# Mutating an antibody Fv against the thioesterase FadM

A glutamate on an early helix, approached by both antibody chains at once, is the most distinctive residue of this site on FadM, a long-chain acyl-CoA thioesterase from Pseudoalteromonas. The site also takes in a proline-histidine loop, the strand that follows it, and two other helices. All structures and binding outcomes here are computed from modelled interfaces rather than measured.

Target sequence: MPDKQQFLERFPHACEIKVAWGDMDALQHVNNSMYFKYFEIARIDFFAQAGLFDRLEAEKIGPVLADNYCKYKRPVTFPDTLLIGVSVSEIAEAGFMTHYTVFSCAQKAIVTEGQARVVMFDFKTSQKAPLSDTLRTFLHANEKG

Starting Fv: VH: QVQLQESGPGLVKPSETLSLTCTVSGFSDKRPFIHWVRQAPGKGLEWLGVINLKASTSYNTPFTSRLTISVDTSKNQFSLKLSSVTAADTAVYYCARRYRAYYDHWGQGTLVTVSS VL: EIVLTQSPDFQSVTPKEKVTITCRASQSLYYSLHWYQQKPDQSPKLLIKHADVLHSGIPSRFSGSGSGTDFTLTINSLEAEDAATYYCQQMYSARPTFGQGTKLEIK

The two are predicted to dock like this:
């Protein structure tokens, strides 16, 4: 990605995370495990945009993670601002794959990629629940291209 | 060049169904999302709903019981039906192409007046 | 629902003045706020995307700024043709919303 404008064109739902000094480890780079926290922040924000937490509150149907994966391309150091784009694939009856693309403003480059499989779950019955039409429409608008 | 054109009757009687068509041409992307937005005279813009080429839809909450948006992919035509109309439904109706999170192309709009 | 509140609702302006219009969101949009111009009897026209990116073909006297909840549209040297109503818009959430509009008229 050559710059921030091009990244925001690809990922209009991108969120922004300012790297904290304390996110770095003794080698003075952001700890590898911190990226899962960054993905979680982006994922929660994406789910809020999709209206998932209203459904969880009203119907006790919400997302759970089945797996999580991160690929580190370039180390990140303080200070930096990260933009995290979320896209989806494999939209099924009761789940979908989320993809995370991390852009470093300081480096003007994609520095990390990740993914997590999401399953919609009815916590009352302990069974998978189908995607709502509204969620499905939102997910299709954010498919990985 | 992307173009959108709304069409339909300009006058609809109260309690009847308002029916509009948006004809779309020149799309280079394979998955356009078409939104319907209306504007009452002298008022702001109000989102009605969205459809994609797979007929996946989402409607604005106040309209869920009265609004149907559909697509005929063989004709690149998107249709809007709003039942049980009242004078409050008098507005200019637009169709617009969503690109990412904004509308980069709008139709010219068509005025629908609800009157006896 | 994400509410967008514009200020002012109306402004009478003189050519060549600098004009600012604000849009405040009820929650953070990060950079996902867009601006449209609507001239009388015309459809809306995209001006600014992603808070501060000028759309292709839009004159450079238009600019946008802001992020999070507070956004500004600026016209640096108003021209008579800029008399119009201006709307901010978000599709950050699944339900798009618009600001109530700001009408600019020439004195």

Numbering runs sequentially along each chain, not by an antibody scheme. Binder residues carry VH or VL, and residues without a chain label belong to FadM. The starting Fv is the first lead.

Design 1. VH F33L, when placed in the current lead, is predicted to shift binding unfavorably. VH F33, in CDR-H1, rests against H140 and A141 on the target's last helix, and the leucine variant cannot be positioned reliably. Leucine is also hydrophobic, but it is smaller and branched, which suggests that this patch suits a broad, flat ring. The phenylalanine stays.

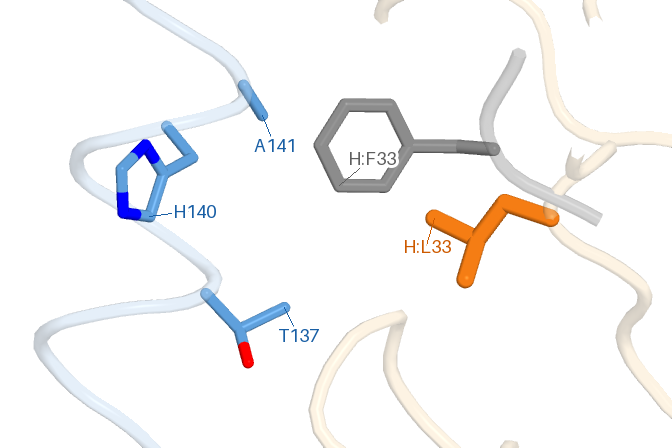
VH F33L is shown beside target T137, H140 and A141, with the old side chain gray, the new one orange and target residues blue. These views use one predicted model apiece and draw its polar contacts as dashes; the description keeps to bonds found in a majority of the models.

Design 2. With VL Y30Q, the binder is expected to hold the target less tightly. In CDR-L1, VL Y30 lies against the strand residues C15 and E16, whereas the glutamine variant has no dependable modelled arrangement. Glutamine can form hydrogen bonds, but it probably cannot cover the strand as a ring does. The mutation is dropped.

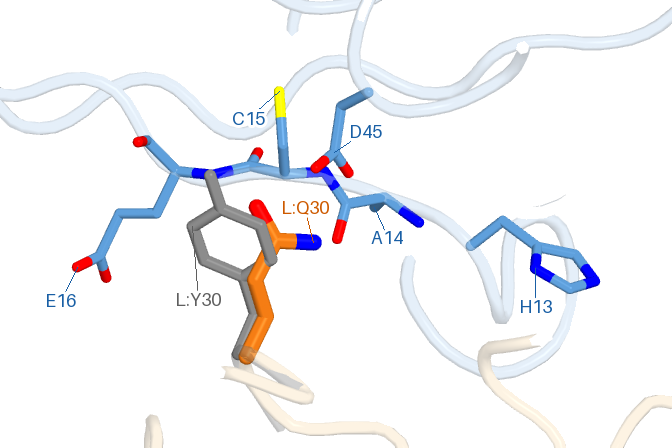
VL Y30Q is overlaid on the earlier design's pose, near target H13, C15 and E16.

Design 3. As for VH R98G, the binder ends up with better predicted binding. This CDR-H3 arginine only grazes H13 and A141, and glycine makes no lasting target contact. Elsewhere, VH R100 stops packing against E9, and VL Y92 loses its backbone hydrogen bond to H13. These losses do not explain the gain, although removing a bulky side chain may let the loop settle differently. The design becomes the current lead.

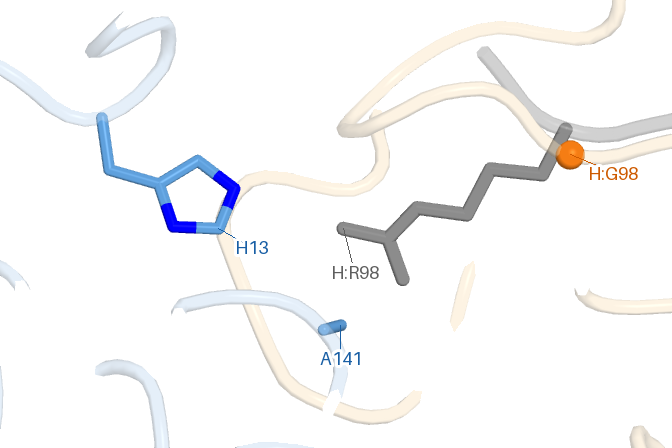
VH R98G is shown with target H13 and A141.

Design 4. Introducing VH S56I/A101F into the current lead leaves predicted binding about where it was. In CDR-H2, isoleucine trades the serine's hydrogen bond to T137 for packing against R136 and T137. In CDR-H3, phenylalanine keeps the alanine's contact with P12 and also reaches N142. The light chain adjusts too: VL Q27 gains a hydrogen bond to Q49 and VL Y92 packs against D45, while VL S32, H50 and M91 lose contacts with the P12-H13 loop. Gains and losses may cancel, and neither mutation is kept.

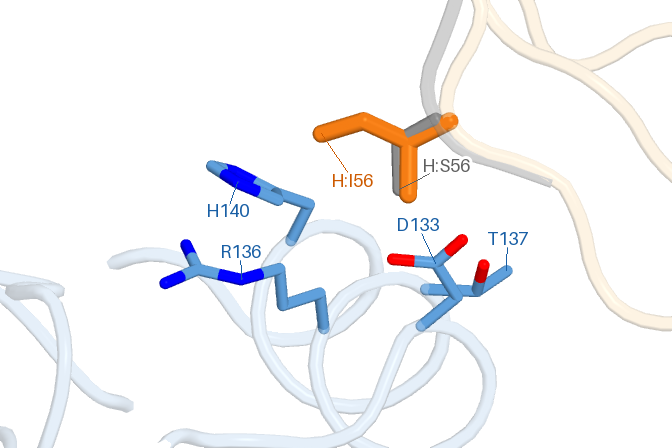
VH S56I is shown with target D133, R136, T137 and H140.

Design 5. With VL V53D, the binder is predicted to grip the target much more tightly. This CDR-L2 position touches Q5 both before and after, and aspartate may be a better neighbor than valine for that polar amide. However, it also brings a negative charge close to E9, which would normally be a cost. The other light-chain contacts change just as they do in design 4, where there is no gain, so the contacts leave the size of this improvement unexplained. The current lead now carries VH R98G and VL V53D.

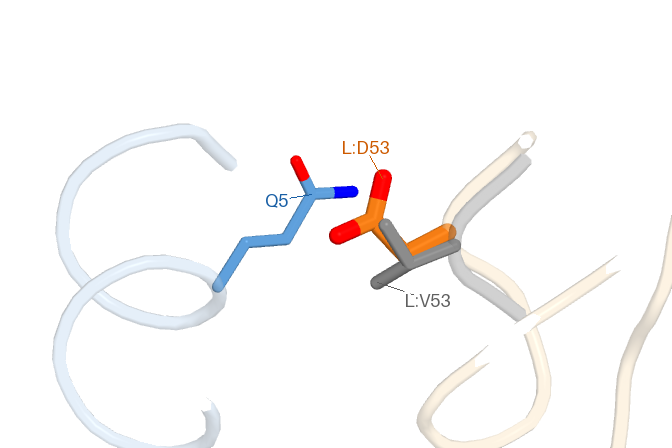
VL V53D is shown next to target Q5.

Design 6. As for VH S58R, the binder ends up binding far worse in the prediction. The small CDR-H2 serine sits against T137, and the arginine variant yields no trustworthy complex. A likely reading is that a long, charged side chain does not fit so close to the helix. The serine is retained.

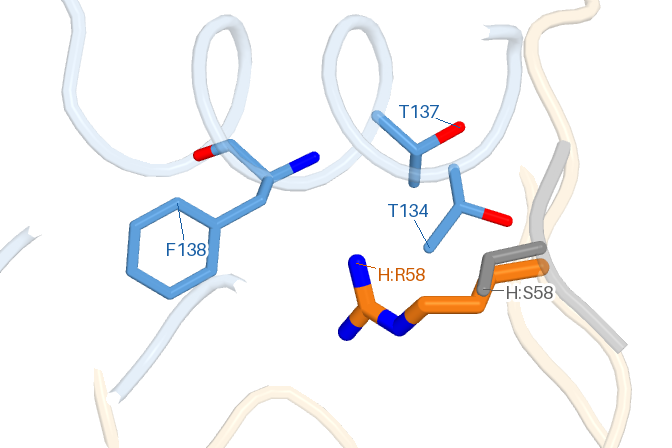
VH S58R is shown with target T134, T137 and F138.

Design 7. VH K54E/G98R, when placed in the current lead, shifts computed binding favorably. At VH position 54, in CDR-H2, lysine and glutamate alike only brush H140. The restored VH R98 lightly touches P12 and A141, where glycine had no steady contact, and VH R100 loses its packing against P12. The charge reversal could act at a distance, but the contacts offer no clear explanation, and neither mutation is tested alone in this background. Both are carried forward, undoing the mutation of design 3.

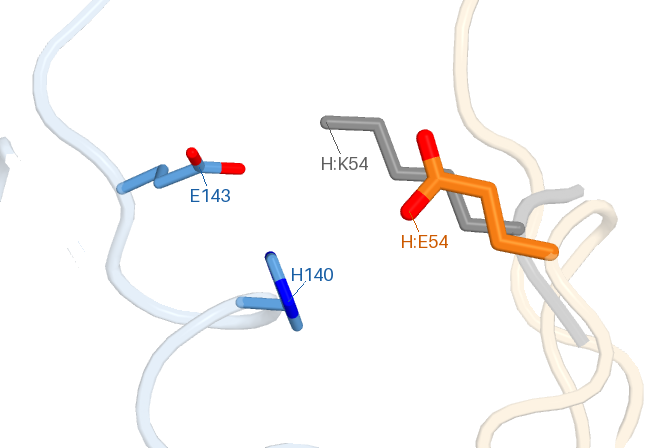
VH K54E is shown with target H140 and E143.

Design 8. With VL Y30K, the modelled binder holds the target far less tightly. Lysine might seem a natural partner for E16, but it removes the ring that covers C15 and E16, and the variant's placement is uncertain. Together with design 2, this suggests that a flexible polar side chain, even one of complementary charge, is a poor substitute for aromatic packing here. The current lead is unchanged.

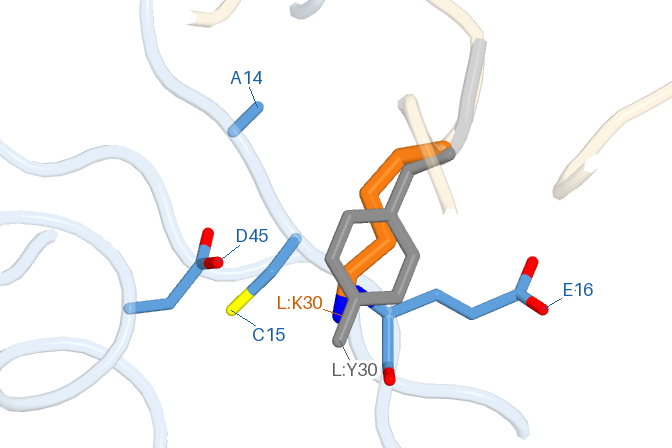
VL Y30K is overlaid on the earlier design's pose, near target A14, C15, E16 and D45.

Design 9. As for VL S93T, predicted binding ends up far worse. VL S93, in CDR-L3, nestles against Q49, and no reliable pose emerges with threonine. Its neighbor VL A94 makes a backbone-to-backbone hydrogen bond with Q49, so the chains run very close here. One extra methyl group may be enough to crowd the contact or bend the loop. The mutation is discarded.

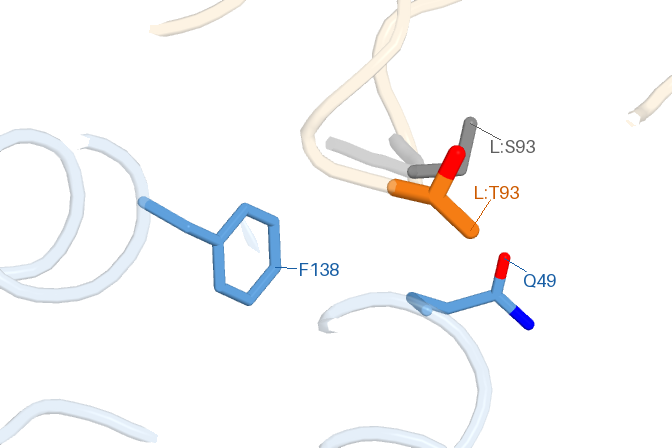
VL S93T is overlaid on the earlier design's pose, beside target Q49 and F138.

Design 10. VL Y92R, when added to the current lead, causes a large unfavorable shift in predicted binding. This CDR-L3 tyrosine hydrogen-bonds to H13 and D45 and lies against both, as well as Q49. Arginine still touches H13, bonds to its backbone and forms a salt bridge with D45, but it gives up the packing against D45 and Q49. VL S93 also loses Q49, while VL S32 and H50 regain contacts with P12 and VL K49 pairs with E9. The new salt bridges apparently cannot replace the ring's close fit, and the tyrosine stays.

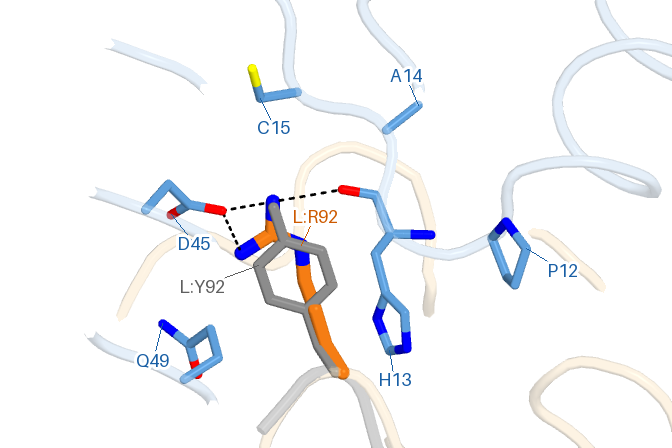
VL Y92R is shown among target P12, H13, D45 and Q49.

Design 11. With VH S56T/R98T, the binder is expected to bind less tightly. VH T56 leans on R136 and T137 but, despite its hydroxyl, lacks the serine's hydrogen bond to T137. VH T98 loses the arginine's faint contacts, while VH R100 gains packing against P12 and a hydrogen bond to the E143 backbone. The missing T137 bond may contribute, but design 4 loses it without a net penalty, so the cause remains open. The pair is not kept.

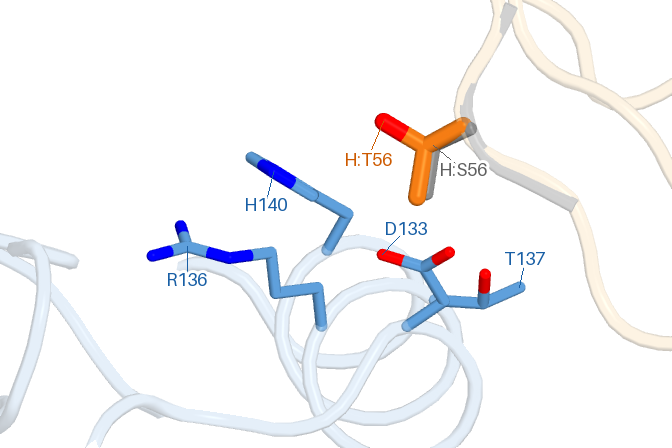
VH S56T is shown with target D133, R136, T137 and H140.

Design 12. As for VL Y31D, the binder comes out far worse in computed binding. VL Y31, in CDR-L1, hydrogen-bonds to K4 and E16 and packs against both and L8, spanning helix and strand. The aspartate variant cannot be placed with confidence. Aspartate could attract K4, but it is probably too short to span this patch, offers L8 little nonpolar surface and may repel E16. The current lead stands.

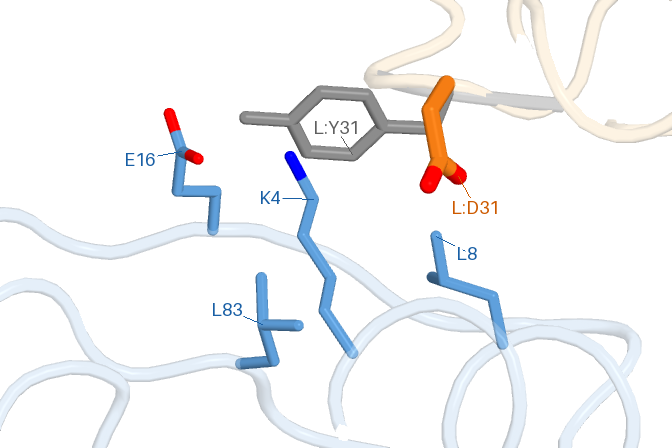
VL Y31D is overlaid on the earlier design's pose, near target K4, L8, E16 and L83.

Design 13. Placing VH R31K/VL Y92R in the current lead shifts predicted binding unfavorably. VH R31, in CDR-H1, packs against and hydrogen-bonds to H140 and forms a salt bridge with E143, whereas lysine holds no steady contact. VL R92 again engages H13 and pairs with D45 but misses Q49, and VL S32 regains its bond to the P12 backbone. The decline is milder than with VL Y92R alone, so losing the VH R31 contacts carries no evident extra cost here. Neither mutation is adopted.

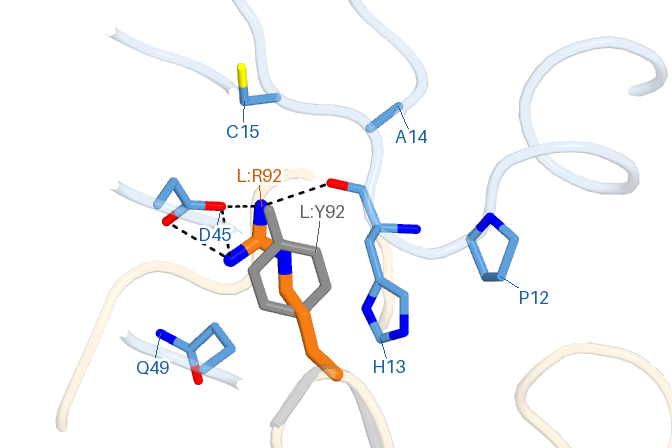
VL Y92R is shown with target H13, C15, D45 and Q49.

Design 14. With VH R98Q, the binder is predicted to bind about as tightly as before. Arginine skims P12 and A141, and glutamine skims only A141. Such a marginal contact appears not to need a positive charge. With no gain from the swap, the current lead keeps its arginine.

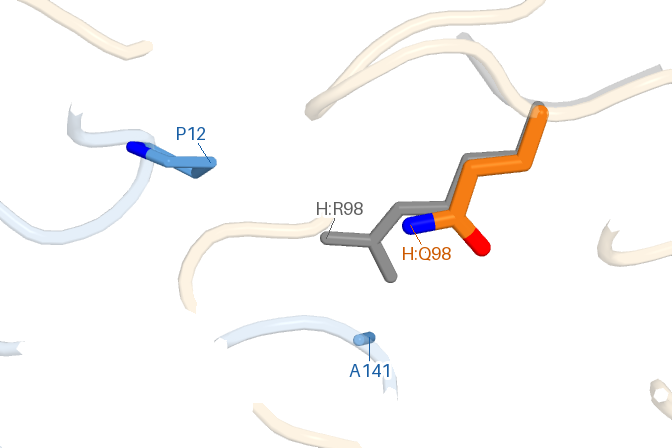
VH R98Q is shown with target P12 and A141.

Design 15. As for VH N52I/VL Y30S, the binder ends up with far worse predicted binding. VH N52, in CDR-H2, only just reaches H140, while VL Y30 covers C15 and E16. The double mutant gives no convincing bound arrangement. Losing the ring would fit designs 2 and 8, but the isoleucine's share cannot be separated out. Both mutations are dropped.

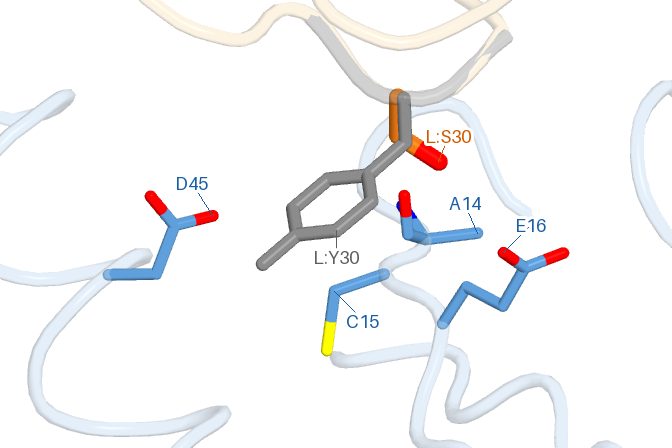
VL Y30S is overlaid on the earlier design's pose, near target A14, C15, E16 and D45.

The best design overall is design 7, which differs from the start by VH K54E/VL V53D. Its predicted binding is far better than that of the starting Fv, and its interface is modelled with confidence.

Final Fv: VH: QVQLQESGPGLVKPSETLSLTCTVSGFSDKRPFIHWVRQAPGKGLEWLGVINLEASTSYNTPFTSRLTISVDTSKNQFSLKLSSVTAADTAVYYCARRYRAYYDHWGQGTLVTVSS VL: EIVLTQSPDFQSVTPKEKVTITCRASQSLYYSLHWYQQKPDQSPKLLIKHADDLHSGIPSRFSGSGSGTDFTLTINSLEAEDAATYYCQQMYSARPTFGQGTKLEIK

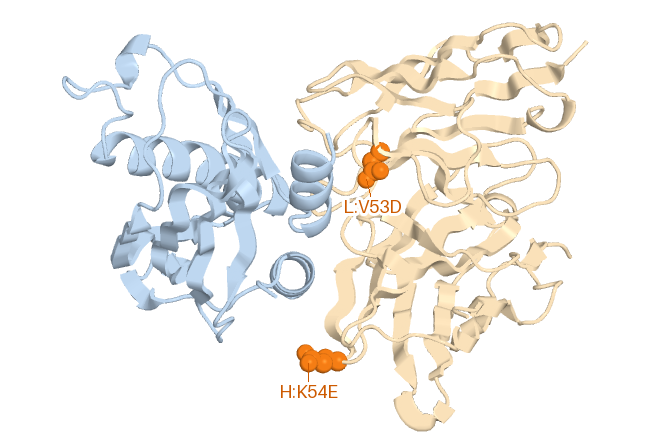
The whole final complex is shown with the target pale blue, the binder pale orange and the side chains changed by VH K54E/VL V53D as orange spheres.

Against this site, the predictions favor an interface carried by aromatic side chains: VL Y30 on C15 and E16, VL Y31 across K4, L8 and E16, VL Y92 among H13, D45 and Q49, and VH F33 on H140 and A141. They favor small serines at VH 58 and VL 93, where the loops meet target helices. Around these, the best design hydrogen-bonds to E9 through VH R100, VH Y102 and VL H50, though no mutation tests those positions.

The predicted gains come from lightly engaged positions, with aspartate at VL 53 and, less certainly, glutamate at VH 54, while VH 98 accepts several kinds of side chain. The changes to avoid are enlarging those two serines and exchanging a well-packed ring for an aliphatic, polar or charged side chain, even when an opposite charge lies nearby on the target.